User: The target is the glycine cleavage system H protein from Planctomycetota.

Target sequence: MNPEDLKYSKTHEWVQVKGKQARIGITAHAISELGDLTFLELSAEEGEVINQGDSFGEVESVKTTSELYSPISGKVIAVNEDLGDMLDELTDDPYETGWMIEVEIATPDEIEELLGNEAYEKHCQD

Starting binder: SAERILDEAEREAERILDRFLRMIPSLRSEEERRNAKEQFRKEARPVHRKYLRELLAEGPRNLKEYIRRLARIVMRIRKEFFRALEQ

The predicted pose of the binder on its target:
Amino acid sequence: MNPEDLKYSKTHEWVQVKGKQARIGITAHAISELGDLTFLELSAEEGEVINQGDSFGEVESVKTTSELYSPISGKVIAVNEDLGDMLDELTDDPYETGWMIEVEIATPDEIEELLGNEAYEKHCQD
Amino acid sequence: SAERILDEAEREAERILDRFLRMIPSLRSEEERRNAKEQFRKEARPVHRKYLRELLAEGPRNLKEYIRRLARIVMRIRKEFFRALEQ
């Protein structure tokens, strides 16, 4: 996975665009900030239409709980439902194994609003 | 012990599952089913956190393994309830 091919939200979700579809997950930085993961719930369902900024799940660590927000609008076409049973794999490989939902992109212009890798890295330094 | 904590978590999880499964025949609309899912999440989360705190206080060797097992208990009953709703 090439980080420069991904787009990022300020709330630490990544987007991998493949044609008219996109995969969404959380970044290694988000996992580092959360610490030891204890629970993951993906509340989005296949067939559901979600809007930019909608919650699609929640992640919990020993320290805190964080909502998962979709960076883009789309129709959910797949959910990685077993990921909650694979928290070690999510921790070790958040960009490949750790994908959370897949959507059919509804509003392509929203992709252009997201941070590129360099801007995201700068955002994480604040 | 950590095993006793997980046994209690399993029992409480099963009680939640049983209660929500019994609710299904009374759910008549898509909105009611959606609300039941949300209510299930709201009831299961405190159970997970309760037993997570007990595991942390117990401090067993292999703590990480017990934390994973606890998460699986909660995920299992969620999957069972949501699957039953689709039937």
């Amino acid at each position: 996975m090439n980080p420069e091919d991904l787009k990022y939200s300020k709330t630490h979700e990544w987007v991998q665009v493949k044609g008219k579809q996109a995969r969404i997950g959380i970044t290694a930085h988000a996992i580092s900030e959360l610490g030891d993961l204890t629970f993951l719930e993906l509340s989005a369902e296949e067939g559901e239409v979600i809007n930019q900024g909608d919650s699609f799940g929640e992640v919990e660590s020993v320290k805190t709980t964080s909502e998962l927000y979709s960076p883009i609008s789309g129709k959910v076409i797949a959910v990685n439902e077993d990921l909650g049973d694979m928290l070690d794999e999510l921790t070790d490989d958040p960009y490949e194994t750790g994908w959370m939902i897949e959507v059919e992109i509804a509003t392509p212009d929203e992709i252009e609003e997201l941070l590129g890798n360099e801007a995201y890295e700068k955002h994480c330094q604040d | 012990s950590a095993e006793r904590i997980l046994d209690e978590a399993e029992r409480e999880a099963e009680r939640i599952l049983d209660r929500f499964l019994r609710m299904i025949p009374s759910l008549r609309s898509e909105e009611e089913r959606r609300n039941a899912k949300e209510q299930f999440r709201k009831e299961a989360r405190p159970v997970h956190r309760k037993y997570l705190r007990e595991l942390l206080a117990e401090g067993p060797r292999n703590l990480k393994e017990y934390i994973r097992r606890l998460a699986r208990i909660v995920m299992r009953i969620r999957k069972e309830f949501f699957r039953a709703l689709e039937q």

Reply: All structures and binding outcomes here come from computational prediction, not measurement.

User: Do the binder mutations R45K and L52Y make it stick better?

Reply: No, predicted binding is far worse than for the starting design, our first reference. In helix 2, R45 forms a salt bridge with target E58, and L52 rests against target T38. The variant has no reliable placement, and either mutation could be responsible.

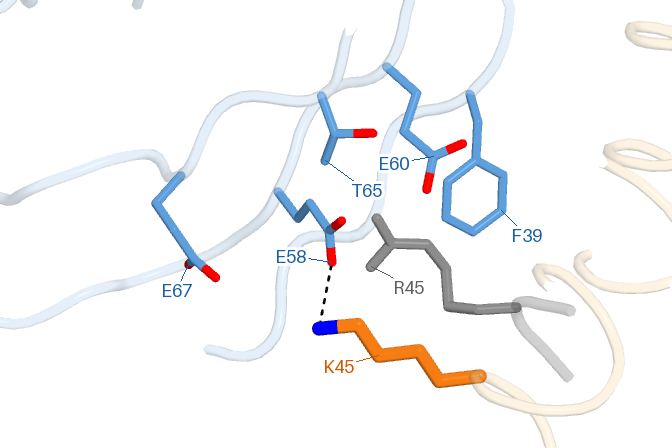
R45K near target E58 and E60, with the old side chain gray, the new one orange and target residues blue. These views use one predicted model apiece and draw its polar contacts as dashes; a bond that most other predictions lack is treated as absent in the text.

User: Do I67A and V74P strengthen, weaken or preserve binding?

Reply: They weaken it greatly, by this estimate. In helix 3, I67 and V74 cover target T38 and F39, respectively. Alanine offers less surface and proline can disrupt a helix, so both may contribute to the uncertain pose.

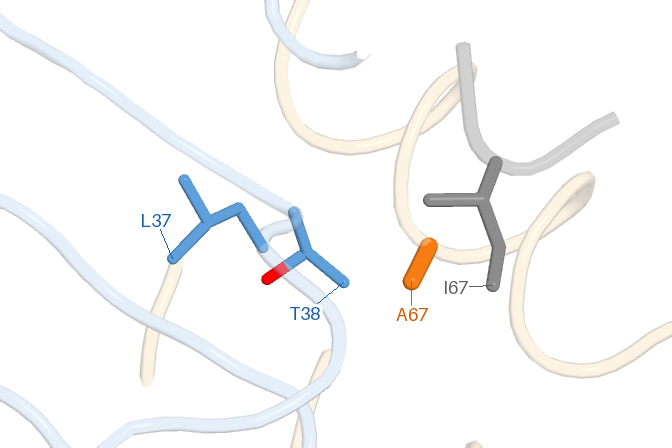
I67A beside target L37 and T38.

User: Does M75I leave affinity intact?

Reply: No, predicted affinity drops. In helix 3, M75 touches target F39, whereas isoleucine meets G84. Binder R72 gains a salt bridge to target D85, but binder H48 and R68 lose hydrogen bonds to the target backbone. Branching close to the helix may fit poorly here.

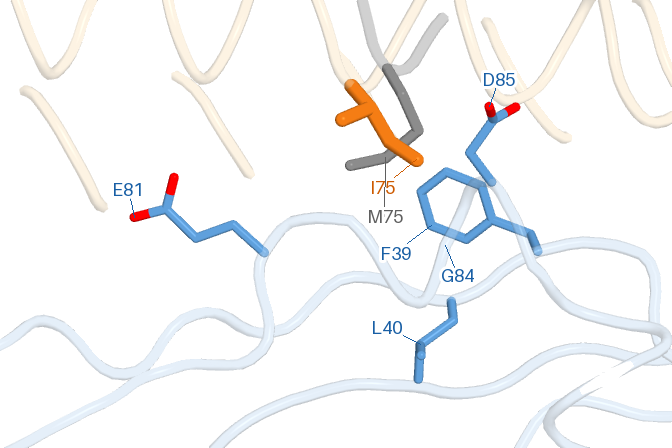
M75I among target F39, G84 and D85.

User: True or false: K37S favors binding.

Reply: False; it is predicted to disfavor binding strongly. K37, in helix 2, pairs with target E45. Serine is short and uncharged, and the model can no longer place the binder with confidence, suggesting that this charge pair matters.

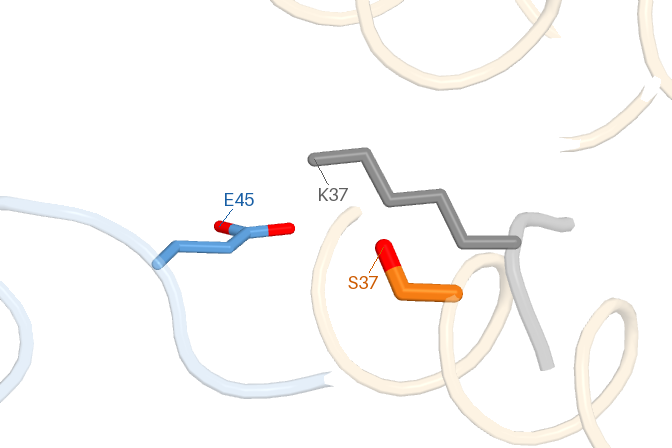
K37S near target E45.

User: Verdict on K64R with I67M?

Reply: Beneficial in the prediction, so this becomes the reference. In helix 3, R64 keeps the lysine's salt bridge to target D88 and adds D36. M67 retains target T38 and also reaches V62. Greater reach plausibly helps, though this round cannot divide the credit.

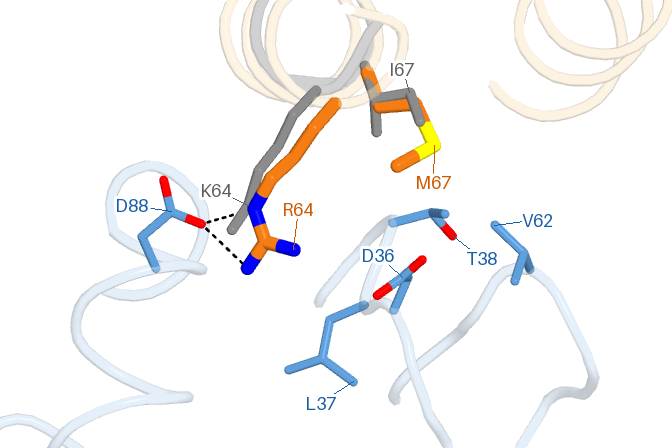
K64R and I67M with target D36, T38, V62 and D88.

User: Is binding enhanced by R78E?

Reply: No, modelled binding is sharply diminished. From helix 3, R78 hydrogen-bonds to the backbone of target L42 and pairs with E81. Glutamate cannot donate that bond and probably repels E81. No dependable pose emerges.

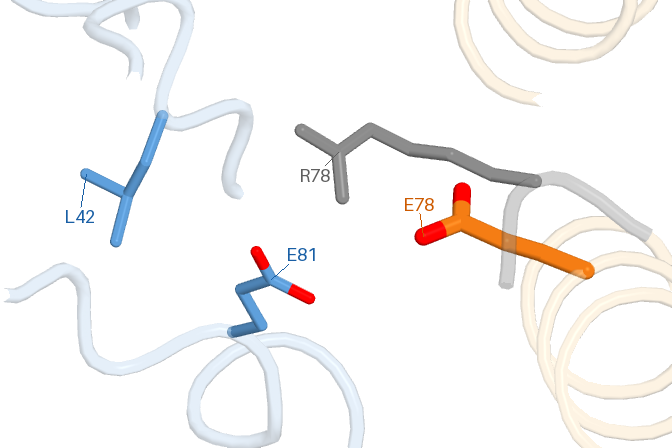
R78E near target L42 and E81.

User: Does K79R make the binder stick better?

Reply: Yes, it improves predicted binding and joins the reference. K79, in helix 3, pairs with target D82 and D85, while arginine keeps only D85. Its broad charged tip may pair more favorably, but the contacts alone don't explain the gain.

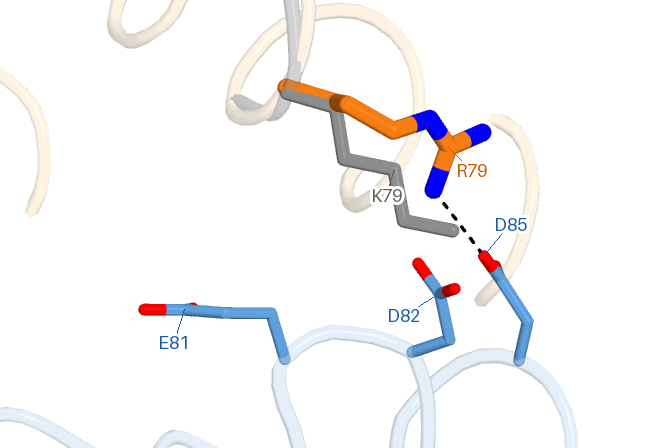
K79R near target D82 and D85.

User: What is your estimate for L21R?

Reply: It roughly preserves computed binding, and the reference stays. Neither leucine nor arginine at this helix 1 position keeps any contact with the target.

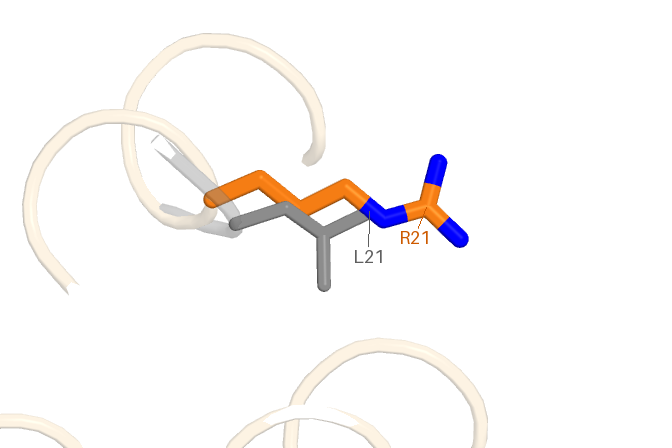
L21R, with no target residue close enough to draw.

User: Is affinity intact with M75Q?

Reply: Predicted affinity actually increases, making this the new reference. Glutamine keeps the methionine's contacts with target F39, G84 and D85 and adds a hydrogen bond to the L40 backbone. Binder R78 also shifts its backbone bond from target L42 to E81. Unlike isoleucine, glutamine preserves a long, flexible stem, and its polar tip seems to suit the exposed backbone.

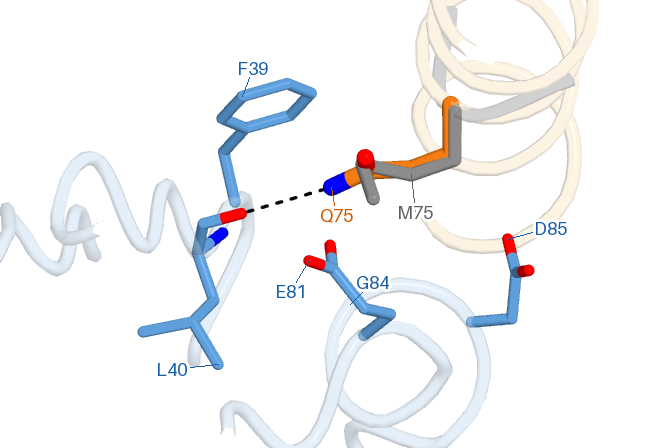
M75Q among target F39, L40, G84 and D85.

User: True or false: R41H with R79K favors binding.

Reply: False; predicted binding is much poorer, with no settled pose. Binder R41, in helix 2, lies against target S43 and pairs with E41 and E45, which a shorter, mostly neutral histidine would struggle to do. R79K also reverses an earlier gain opposite target D85. Earlier designs dock with K79, so suspicion falls on R41H, though it isn't tested alone.

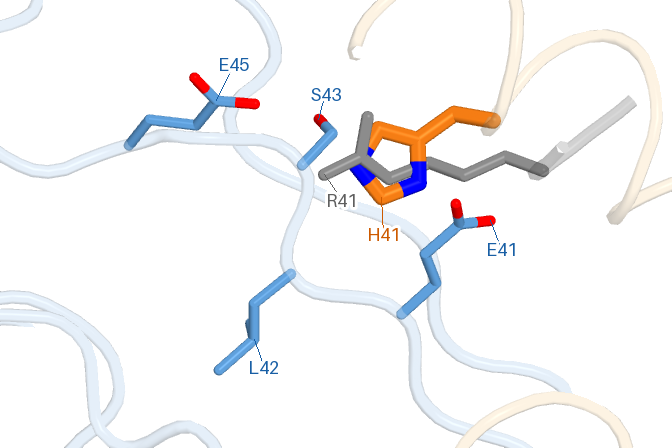
R41H near target E41, S43 and E45.

User: Verdict on E30P?

Reply: Neutral in the model, and not carried forward. This helix 2 position makes no lasting target contact with either residue. Binder Q75 loses its touch on target D85 at little apparent cost.

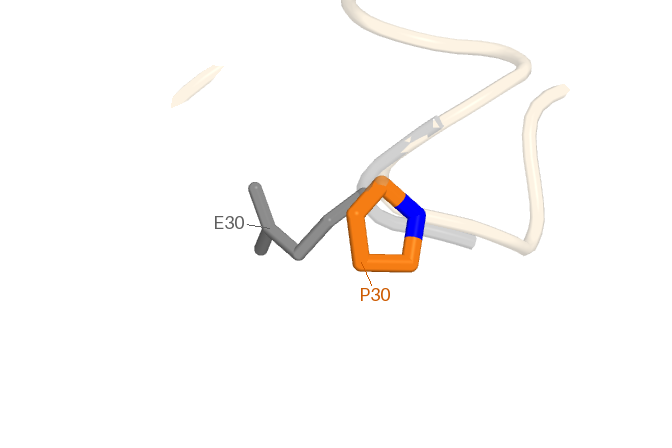
E30P, with no target residue close enough to draw.

User: Is binding enhanced by H48W with R78E?

Reply: No, it is predicted to be greatly diminished, and the pose is unresolved. H48, in helix 2, sits against target T38 and F39 and hydrogen-bonds to the T38 backbone. Tryptophan might crowd that spot, but R78E, which removes the pairing with target E81, is already very damaging alone, so H48W cannot be judged.

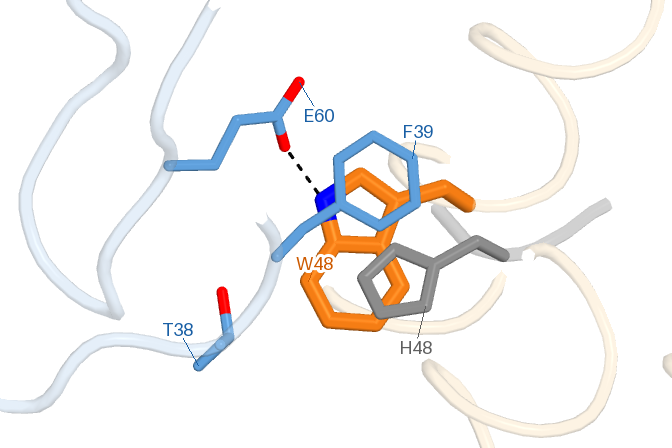
H48W beside target T38, F39 and E60.

User: Do K37A and M67T make the binder stick better?

Reply: No, predicted binding is far worse. Alanine loses the salt bridge to target E45, and threonine keeps target T38 but loses V62. A new pairing of binder R78 with target E41 doesn't compensate. The result echoes K37S, although both shortened side chains may contribute.

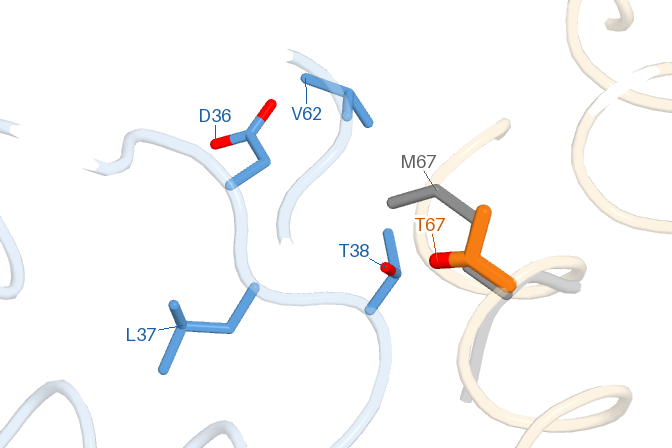
M67T near target T38 and V62.

User: Does D7R strengthen, weaken or preserve binding?

Reply: It preserves it, by this estimate, so the reference stands. Neither residue engages the target from this site in helix 1. As with L21R, extra positive charge away from the interface seems to add little.

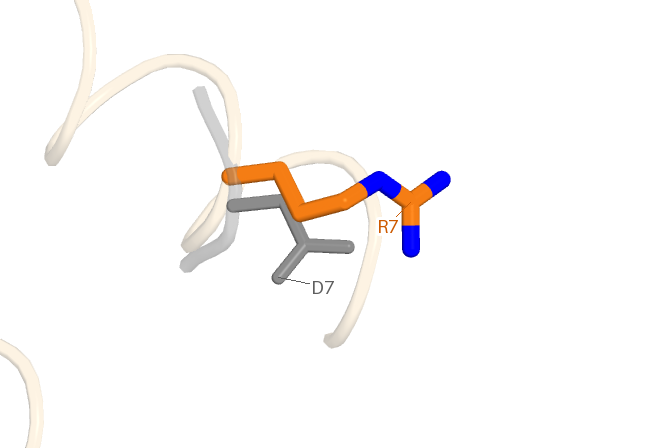
D7R, with no target residue close enough to draw.

User: Do R45Y and R72Y leave affinity intact?

Reply: No, expected affinity drops steeply, and the binder's placement becomes uncertain. Binder R45 now pairs with target E58 and E60, while R72, in helix 3, only grazes target D85. Tyrosine cannot form salt bridges, so R45Y is the likelier cause, but the effects aren't separated.

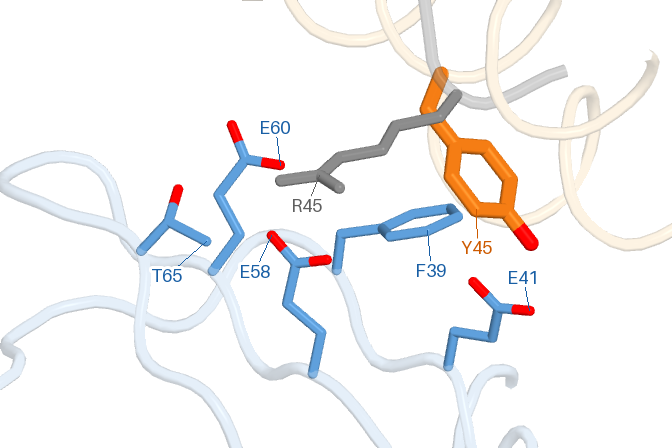
R45Y near target E58 and E60.

User: True or false: R68T favors binding.

Reply: False; the model strongly disfavors it. From helix 3, R68 hydrogen-bonds to the backbone of target L37, lies along L87 and D88, and forms a salt bridge with D88. Threonine holds none of these contacts, probably lacking both reach and charge. A new hydrogen bond from binder H48 to target E60 doesn't make up for them.

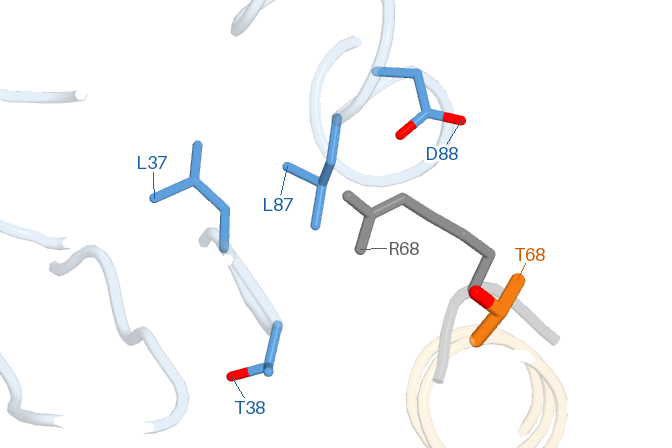
R68T near target L37, L87 and D88.

User: Verdict on R68E with R79W?

Reply: Highly detrimental in the prediction, with no trustworthy pose. The mutations remove the arginines paired with target D88 and D85, and glutamate would probably repel D88. That fits the R68T result, but tryptophan's share is unknown.

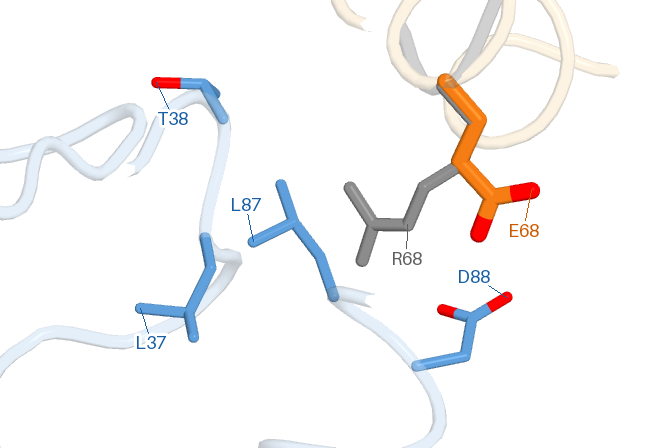
R68E, laid onto the earlier design's pose, near target L37, L87 and D88.

User: Which design is best overall, and what does this target want?

Reply: The best carries K64R, I67M, M75Q and K79R. It is predicted to bind far better than the start, with a confidently modelled interface.

Final binder: SAERILDEAEREAERILDRFLRMIPSLRSEEERRNAKEQFRKEARPVHRKYLRELLAEGPRNLREYMRRLARIVQRIRREFFRALEQ

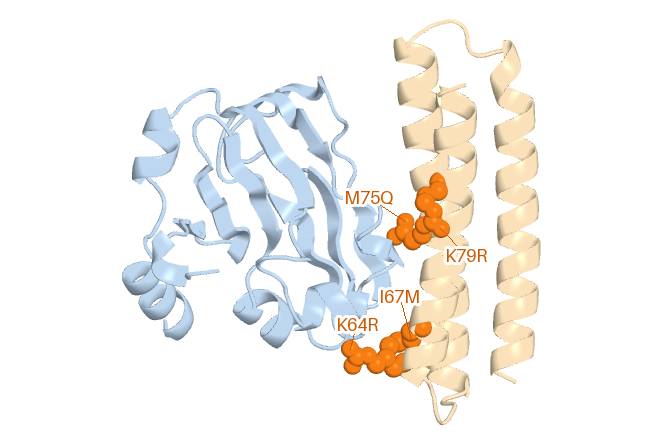
The final complex, with the target pale blue, the binder pale orange and side chains that differ from the start as orange spheres.

The predictions favor long, positively charged side chains facing the target's acidic residues. In binder helix 2, K37 meets target E45, R41 meets E41 and E45, and R45 meets E58 and E60. In helix 3, R64 and R68 meet target D88, R78 meets E81, and R79 meets D85. Single mutations support positions 37, 68, 78 and 79 most directly.

Around target T38 and F39, the favored design places binder H48, L52, M67 and V74 in close contact. Position 75 does best with glutamine, which touches F39 while bonding to the target backbone.

The predictions argue against shortening the residues that form salt bridges, placing glutamate opposite target acids, or using isoleucine at 75. The mutations at binder positions 7, 21 and 30, away from the interface, make little predicted difference.